Side-chain swaps in a nanobody against a Halobaculum Mrr domain protein

The nanobody covers a patch of strands and loops, bordered by helices, on a type IV restriction endonuclease Mrr domain-containing protein from Halobaculum. The patch mixes hydrophobic side chains with acidic and basic ones. All structures and binding effects described here are computed, not measured.

Target sequence: MRHPADRLAALPDGKFAAFAERLGGIWPEFEAAASPATPDGTVEVSLTRDRPEGPPERAVVSLRREPVTAADVDEFAAFADERDLTFAVLATVDEVDPDATRRARAGPVDVYDGVGLVSLARDADVTLPAADGDDREHE

Starting nanobody sequence: QVQLQESGGGLVQAGGSLRLSCAASGSISRNSPMGWYRQAPGKQREFVAISRNGKTTYAGSVKGRFTISRDNAKNTVYLQMNSLEPEDTAVYYCNVYNLFDDYWGQGTQVTVSA

Co-folded model of the target and the binder:
């Protein structure tokens, strides 16, 4: 049996985009908006939630196919600082380099590899893509 | 799964100072905001200060008098309250949150007498 994370890494482009669009369901208390994929295939999900009598929460989840490096963490931390984000999540359906994990622990960015994304989706009851060709691909 | 333990409240004369502490038990990410709210008798709970990612934000009524600081190694946030005024009298609540969960302490009373 392959781990569900292996299925995320193997997703065809159409199913990857569909999964990225569902990421907002992981955080149902937030108002979510997915951006069109960037030229490198990254999908950003913007999350906003008001706080009673306090500053609003703004977060971005950046989902990509490629592994996450320490340089990627630094770049996303600068992005989060520029945008004054409350939370910043850098996620991949692949692996996070050990150096990237250490860099994220010291800074403002949370990182998730494919295994971590499966855990988040499962805990939030967000449906994962089917193991065999989804009938949606027949459209 | 995070429990918050507040301390440092009490009675103080106007112009005095107090330092509040809030220790969190459990695992807290560095980027989880930790901060303080307060509620005076007959009023709604209001924001006081928050620390996230090395940045601090204050309510206008306390800016310049209150200082929030954070020790991530101890999962603890502090509120140094200087130049206290009678209108600062309230129950002060510690708050910690992330994308998934929102945690509140039981509160600590601060009373500022004339």
């Amino acid at each position: 049996m392959r781990h569900p994370a292996d299925r995320l890494a193997a997703l065809p482009d159409g199913k990857f985009a569909a999964f990225a669009e569902r990421l907002g369901g992981i955080w149902p208390e937030f108002e979510a908006a997915a951006s069109p994929a960037t030229p490198d295939g990254t999908v950003e999900v913007s999350l906003t939630r008001d706080r009673p009598e306090g500053p609003p929460e703004r977060a971005v989840v950046s989902l990509r196919r490629e592994p996450v490096t320490a340089a990627d963490v630094d770049e996303f931390a600068a992005f989060a600082d520029e945008r004054d984000l409350t939370f910043a999540v850098l996620a991949t359906v692949d692996e996070v380099d050990p150096d990237a994990t250490r860099r994220a622990r010291a800074g403002p960015v949370d990182v998730y590899d494919g295994v971590g994304l499966v855990s988040l989706a499962r805990d939030a009851d967000v449906t994962l893509p089917a193991a065999d060709g989804d009938d949606r691909e027949h459209e | 799964q995070v429990q918050l333990q507040e301390s440092g409240g009490g009675l103080v004369q106007a112009g005095g100072s107090l330092r509040l502490s809030c220790a969190a038990s459990g695992s807290i990410s560095r980027n989880s905001p930790m901060g303080w709210y307060r509620q005076a008798p007959g009023k709604q709970r209001e924001f006081v200060a928050i620390s996230r990612n090395g940045k601090t934000t204050y309510a206008g009524s306390v800016k310049g008098r209150f200082t929030i600081s954070r020790d991530n190694a101890k999962n603890t946030v502090y509120l140094q309250m200087n130049s206290l005024e009678p209108e600062d009298t309230a129950v002060y609540y510690c708050n910690v949150y992330n994308l998934f969960d929102d945690y509140w302490g039981q509160g600590t009373q601060v009373t500022v007498s004339a």

Residues are numbered sequentially along each chain, with no antibody numbering scheme. Every swap is in the binder, and each mutant is built on and compared with the best design so far, initially the starting sequence.

The mutant N31L+Y97D ranks lower than the start. Binder N31, in CDR1, hydrogen-bonds to target D110 and the backbone of P108, while Y97, in CDR3, rests against target R51, E57 and F87. Leucine cannot form those hydrogen bonds, and aspartate may be repelled by E57. The mutant cannot be placed reliably on the target, so both explanations are inferences.

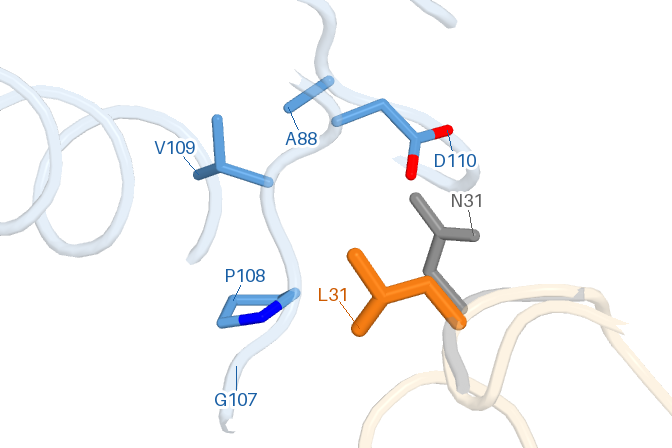
N31L is overlaid on the earlier pose near target P108 and D110, with the old side chain gray, the new one orange and target residues blue. Each close-up shows one of several predicted models, with close polar atoms joined by dashes; the discussion ignores those that don't recur across predictions.

S29F+R52S+Y97D is expected to hurt. Binder S29 in CDR1 gives up the hydroxyl that bonds to target D110, and R52 in CDR2 loses the charge that pairs with target D84. Aspartate again appears at 97. No dependable pose emerges to separate these effects.

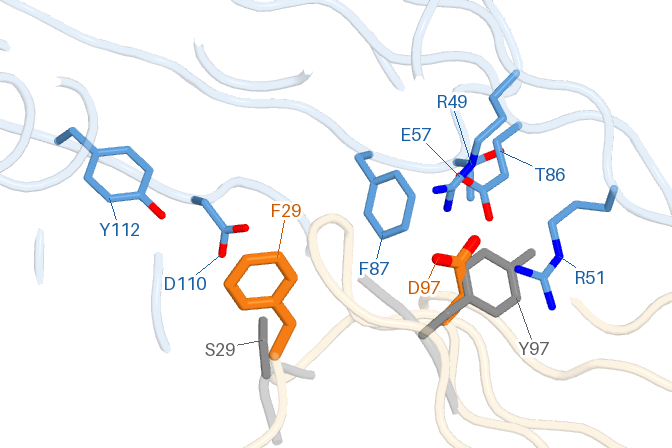
S29F and Y97D are overlaid on the earlier pose with target R51, E57, F87 and D110.

Predicted binding is weaker for R30K+R52M+L99M. In the start, binder R30 bonds to the backbone of target A106, and L99 in CDR3 nestles against target W27, F30 and F87. The swaps at 30 and 99 are conservative, whereas methionine at 52 cannot keep the D84 salt bridge. That loss is a plausible cause, though the mutant's placement is uncertain.

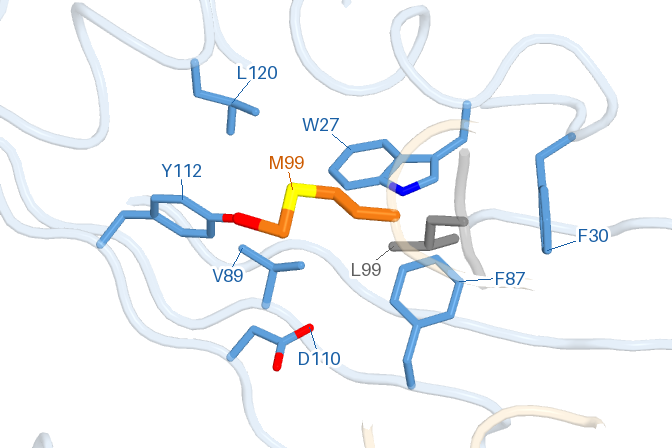
L99M is shown with target W27, F30, F87 and V89.

P33Y+N98V is predicted to be harmful. Binder P33 lies against target T86 and F87, where a tyrosine may be too bulky, and N98 only grazes target R49 and F87. The model settles on no clear arrangement that could implicate either swap.

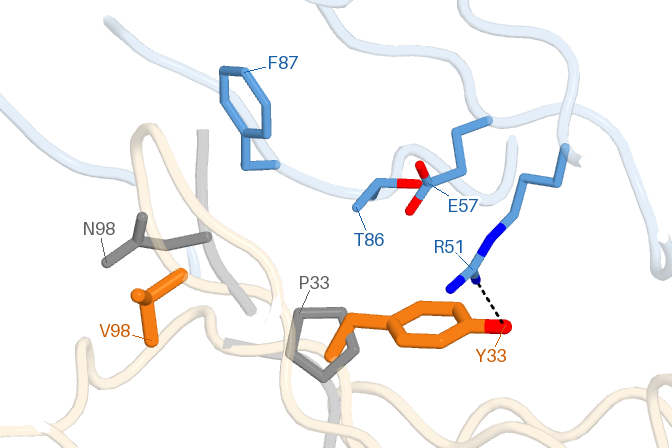
P33Y and N98V are shown with target R51, E57, T86 and F87.

Y97P+L99S ranks lower. Proline at 97 replaces the ring lying on target R51, E57 and F87 and constrains the CDR3 backbone, while serine at 99 withdraws a hydrophobic side chain from the target's aromatic cluster. Either could explain why the binder has no well-defined pose.

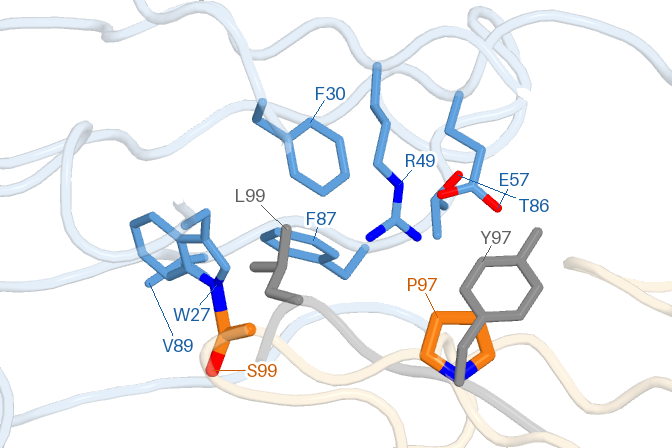
Y97P and L99S are shown with target W27, F30, E57 and F87.

N31Q+F100G+D102N is predicted to be damaging. Glutamine lengthens the amide that meets target D110. In CDR3, glycine removes the ring that covers target I26, W27 and L120, and asparagine neutralizes the salt-bridge partner of target R51. The new contacts cannot be modelled with confidence, and the starting design remains the best so far.

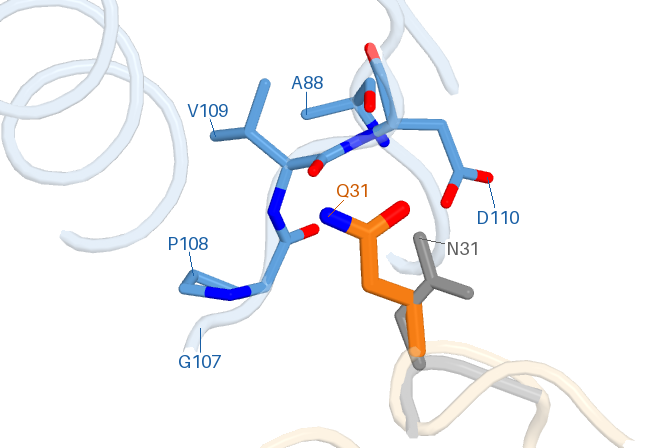
N31Q is overlaid on the earlier pose beside target G107, P108 and D110.

Y97S is expected to help greatly. The tyrosine's packing against target R51, E57 and F87 gives way to a hydrogen bond from serine to E57. The backbone of binder N98 gains a hydrogen bond to target R49, although binder K55 loses its salt bridge to target D81. A small polar residue probably suits this charged spot and lets CDR3 settle against the strand. Y97S is carried forward.

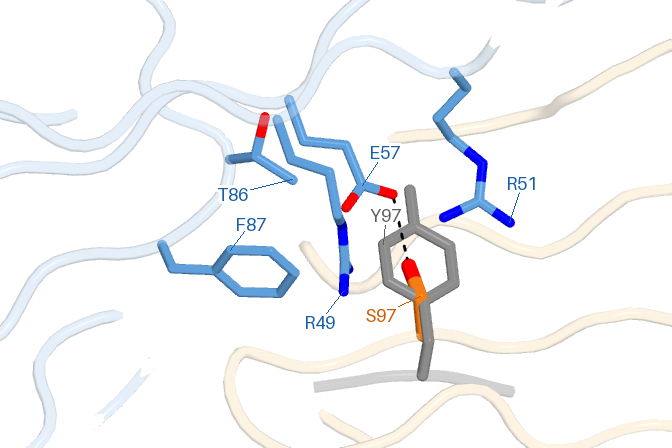
Y97S is shown with target R49, R51, E57 and F87.

With R30I+N31R+P33V, predicted binding is much stronger. Binder R30 has no stable contact in the Y97S design, whereas isoleucine rests on target A106. N31 by now only packs against target P108, but arginine bonds to the backbone of target A104, R105 and G107 and forms a salt bridge with D110. Valine at 33 keeps the contact with target F87 but not T86, and binder framework residues Y37, R45 and E46 pick up contacts with target P52 and E53. Arginine seems well matched to the carbonyls at a helix end and the nearby acid, but its contribution is not isolated. All three swaps join the best design so far.

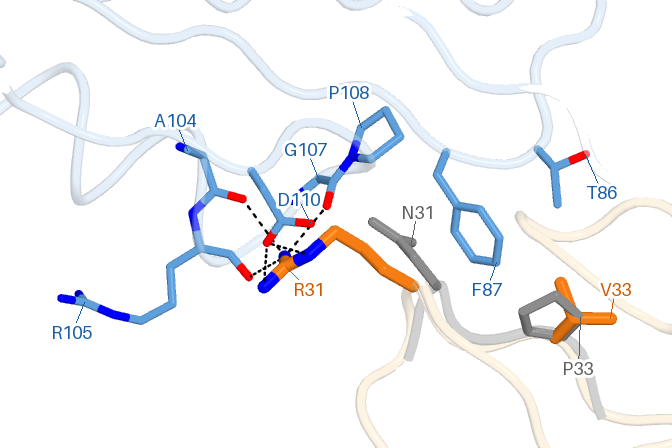
N31R and P33V are shown, with the old binder overlaid on the new pose, near target F87, A104, R105, G107 and D110.

L99F ranks much lower. Phenylalanine retains the leucine's contacts with target W27, F30 and F87 and also reaches target L47, A59, V61 and V89. The wider contact does not explain the result, though the rigid ring may fit the pocket only under strain.

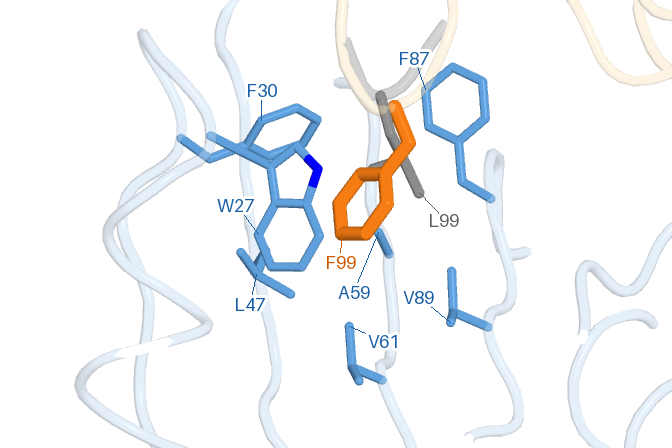
L99F is shown among target W27, F30, L47, A59, V61, F87 and V89.

R52N+S97T+N98E is predicted to be very harmful. Asparagine at 52 cannot replace the salt bridge to target D84, threonine adds a methyl group beside the hydroxyl that bonds to target E57, and glutamate adds charge where the binder backbone meets target R49. Without a trustworthy pose, the blame cannot be divided.

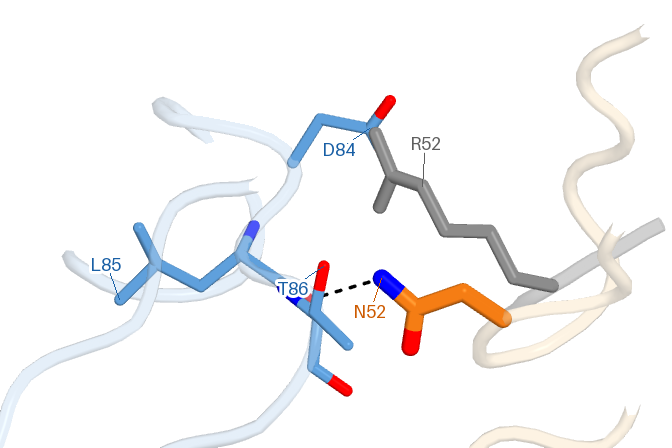
R52N is shown with target D84, L85 and T86.

Predicted binding is much weaker for S97F+L99I. Isoleucine touches the same target aromatics as leucine. Phenylalanine restores tyrosine-like packing on target R51, E57 and F87 at the expense of the serine's hydrogen bond. Binder Y37 gains a bond to target R51, but the backbone bonds from binder N98 to target R49 and binder F47 to target P52 disappear. This fits a preference for a small residue at 97, although isoleucine may contribute.

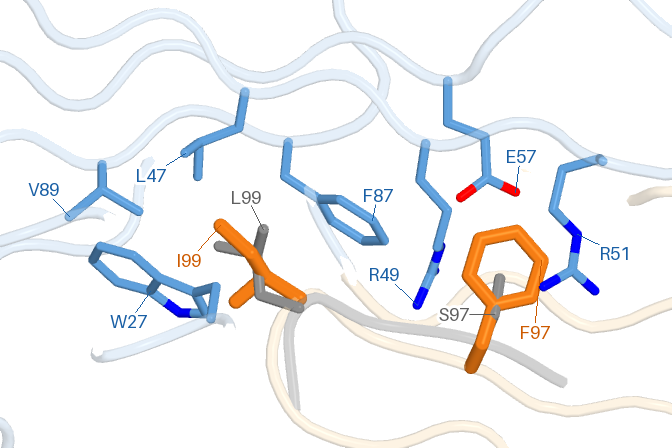
S97F and L99I are shown with target W27, R49, R51, E57 and F87.

R31V+N98W is expected to hurt badly. Valine can supply neither the arginine's hydrogen bonds to the target backbone nor its salt bridge to D110, and tryptophan may crowd CDR3 near target R49. The binder's position is left unresolved.

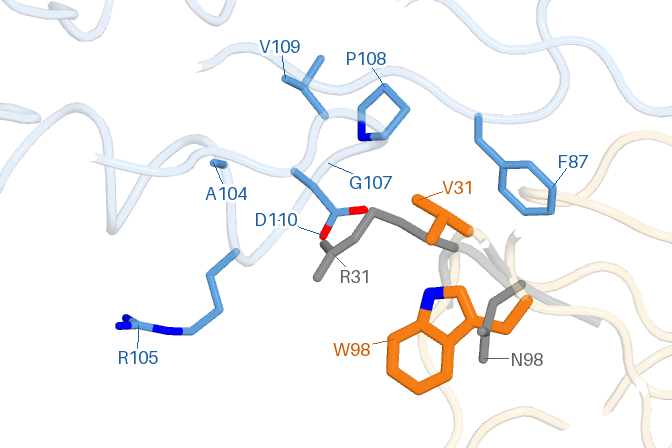
R31V and N98W are overlaid on the earlier pose with target F87, A104, R105, G107 and D110.

I30R+R31N+S97R ranks far lower. The restored binder R30 only brushes the target near A106, and N31 bonds to target D110 without the arginine's backbone bonds. R97 forms a salt bridge with target E57 but sits close to the like charges of target R49 and R51, and framework contacts with target P52 are lost. Weaker CDR1 anchoring and charge repulsion may both matter.

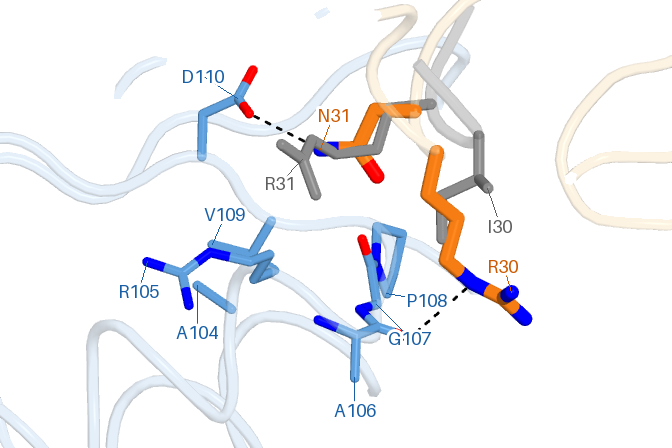
I30R and R31N are shown with target R105, A106, G107, P108 and D110.

L99Y is predicted to be strongly damaging. Tyrosine hydrogen-bonds to target D110 and the backbone of A88, and binder S97 gains a bond to target R49. However, position 99 no longer touches target F30, binder R31 loses its bond to target R105, and binder R45 leaves target P52. As with phenylalanine, a ring appears to fit this pocket less well than leucine.

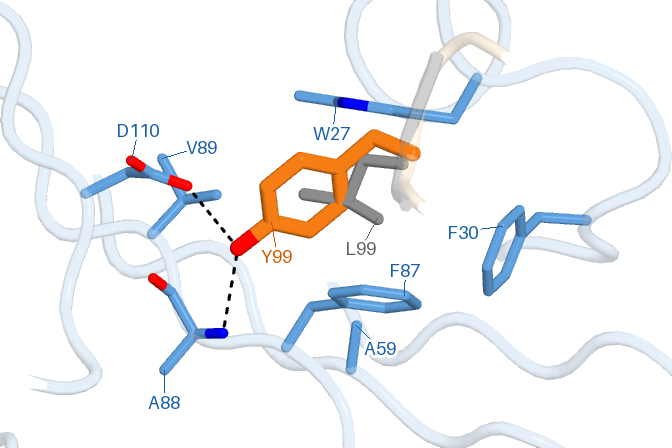
L99Y is shown with target W27, F30, F87, A88 and D110.

N53F+D101Y is predicted to be advantageous. In CDR2, binder N53 touches only target P108, whereas phenylalanine spreads over A106, G107 and P108, a stretch whose small side chains may leave room for a flat ring. Position 101 in CDR3 only skims target R49 before and after, while binder N98 and D102 gain packing on target F87 and R49, respectively. The ring at 53 is the more obvious explanation, but neither swap is tested alone. Both are carried forward.

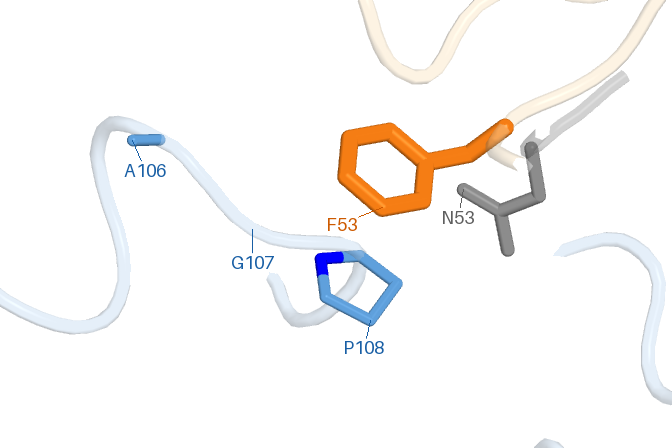
N53F is shown with target A106, G107 and P108.

With L99S, predicted binding is much weaker. Serine is probably too small and polar to fill the space that leucine occupies against target W27, F30 and F87, and this swap alone leaves the binder without a convincing pose.

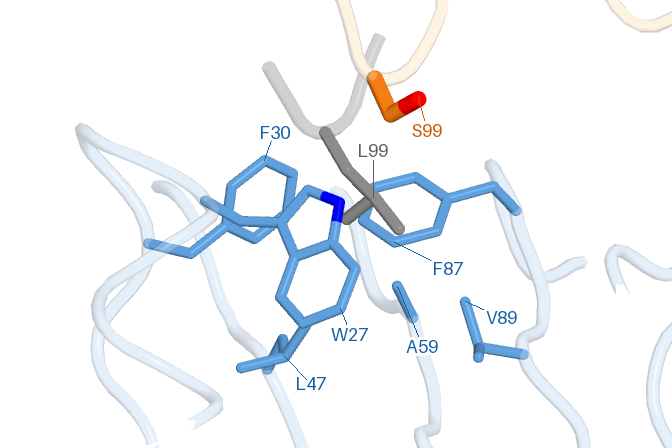
L99S is shown with target W27, F30, F87 and V89.

The best design overall carries R30I+N31R+P33V+N53F+Y97S+D101Y. It ranks far higher than the start, and its interface is predicted with confidence.

Final nanobody sequence: QVQLQESGGGLVQAGGSLRLSCAASGSISIRSVMGWYRQAPGKQREFVAISRFGKTTYAGSVKGRFTISRDNAKNTVYLQMNSLEPEDTAVYYCNVSNLFYDYWGQGTQVTVSA

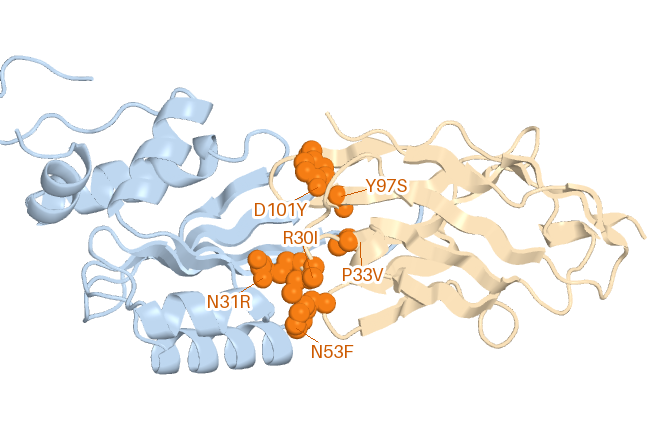
The whole final complex is shown with the target pale blue, the binder pale orange and the side chains that differ from the start as orange spheres.

Against this target, the predictions most clearly favor a small hydrogen-bonding serine at binder position 97, facing target E57, and leucine at 99, against target W27, F30 and F87. On evidence from combined swaps, they also favor arginine at 31 for target D110 and the neighboring backbone, and hydrophobic residues at 30, 33 and 53 over target A106 to P108 and F87. The favored design retains binder R52 and D102 as charge partners for target D84 and R51, binder F100 on target W27 and L120, and framework contacts along target P52 to P55. The predictions argue against an aromatic ring or serine at 99 and, less directly, against bulk or charge at 97 and loss of the arginine at 31 or 52.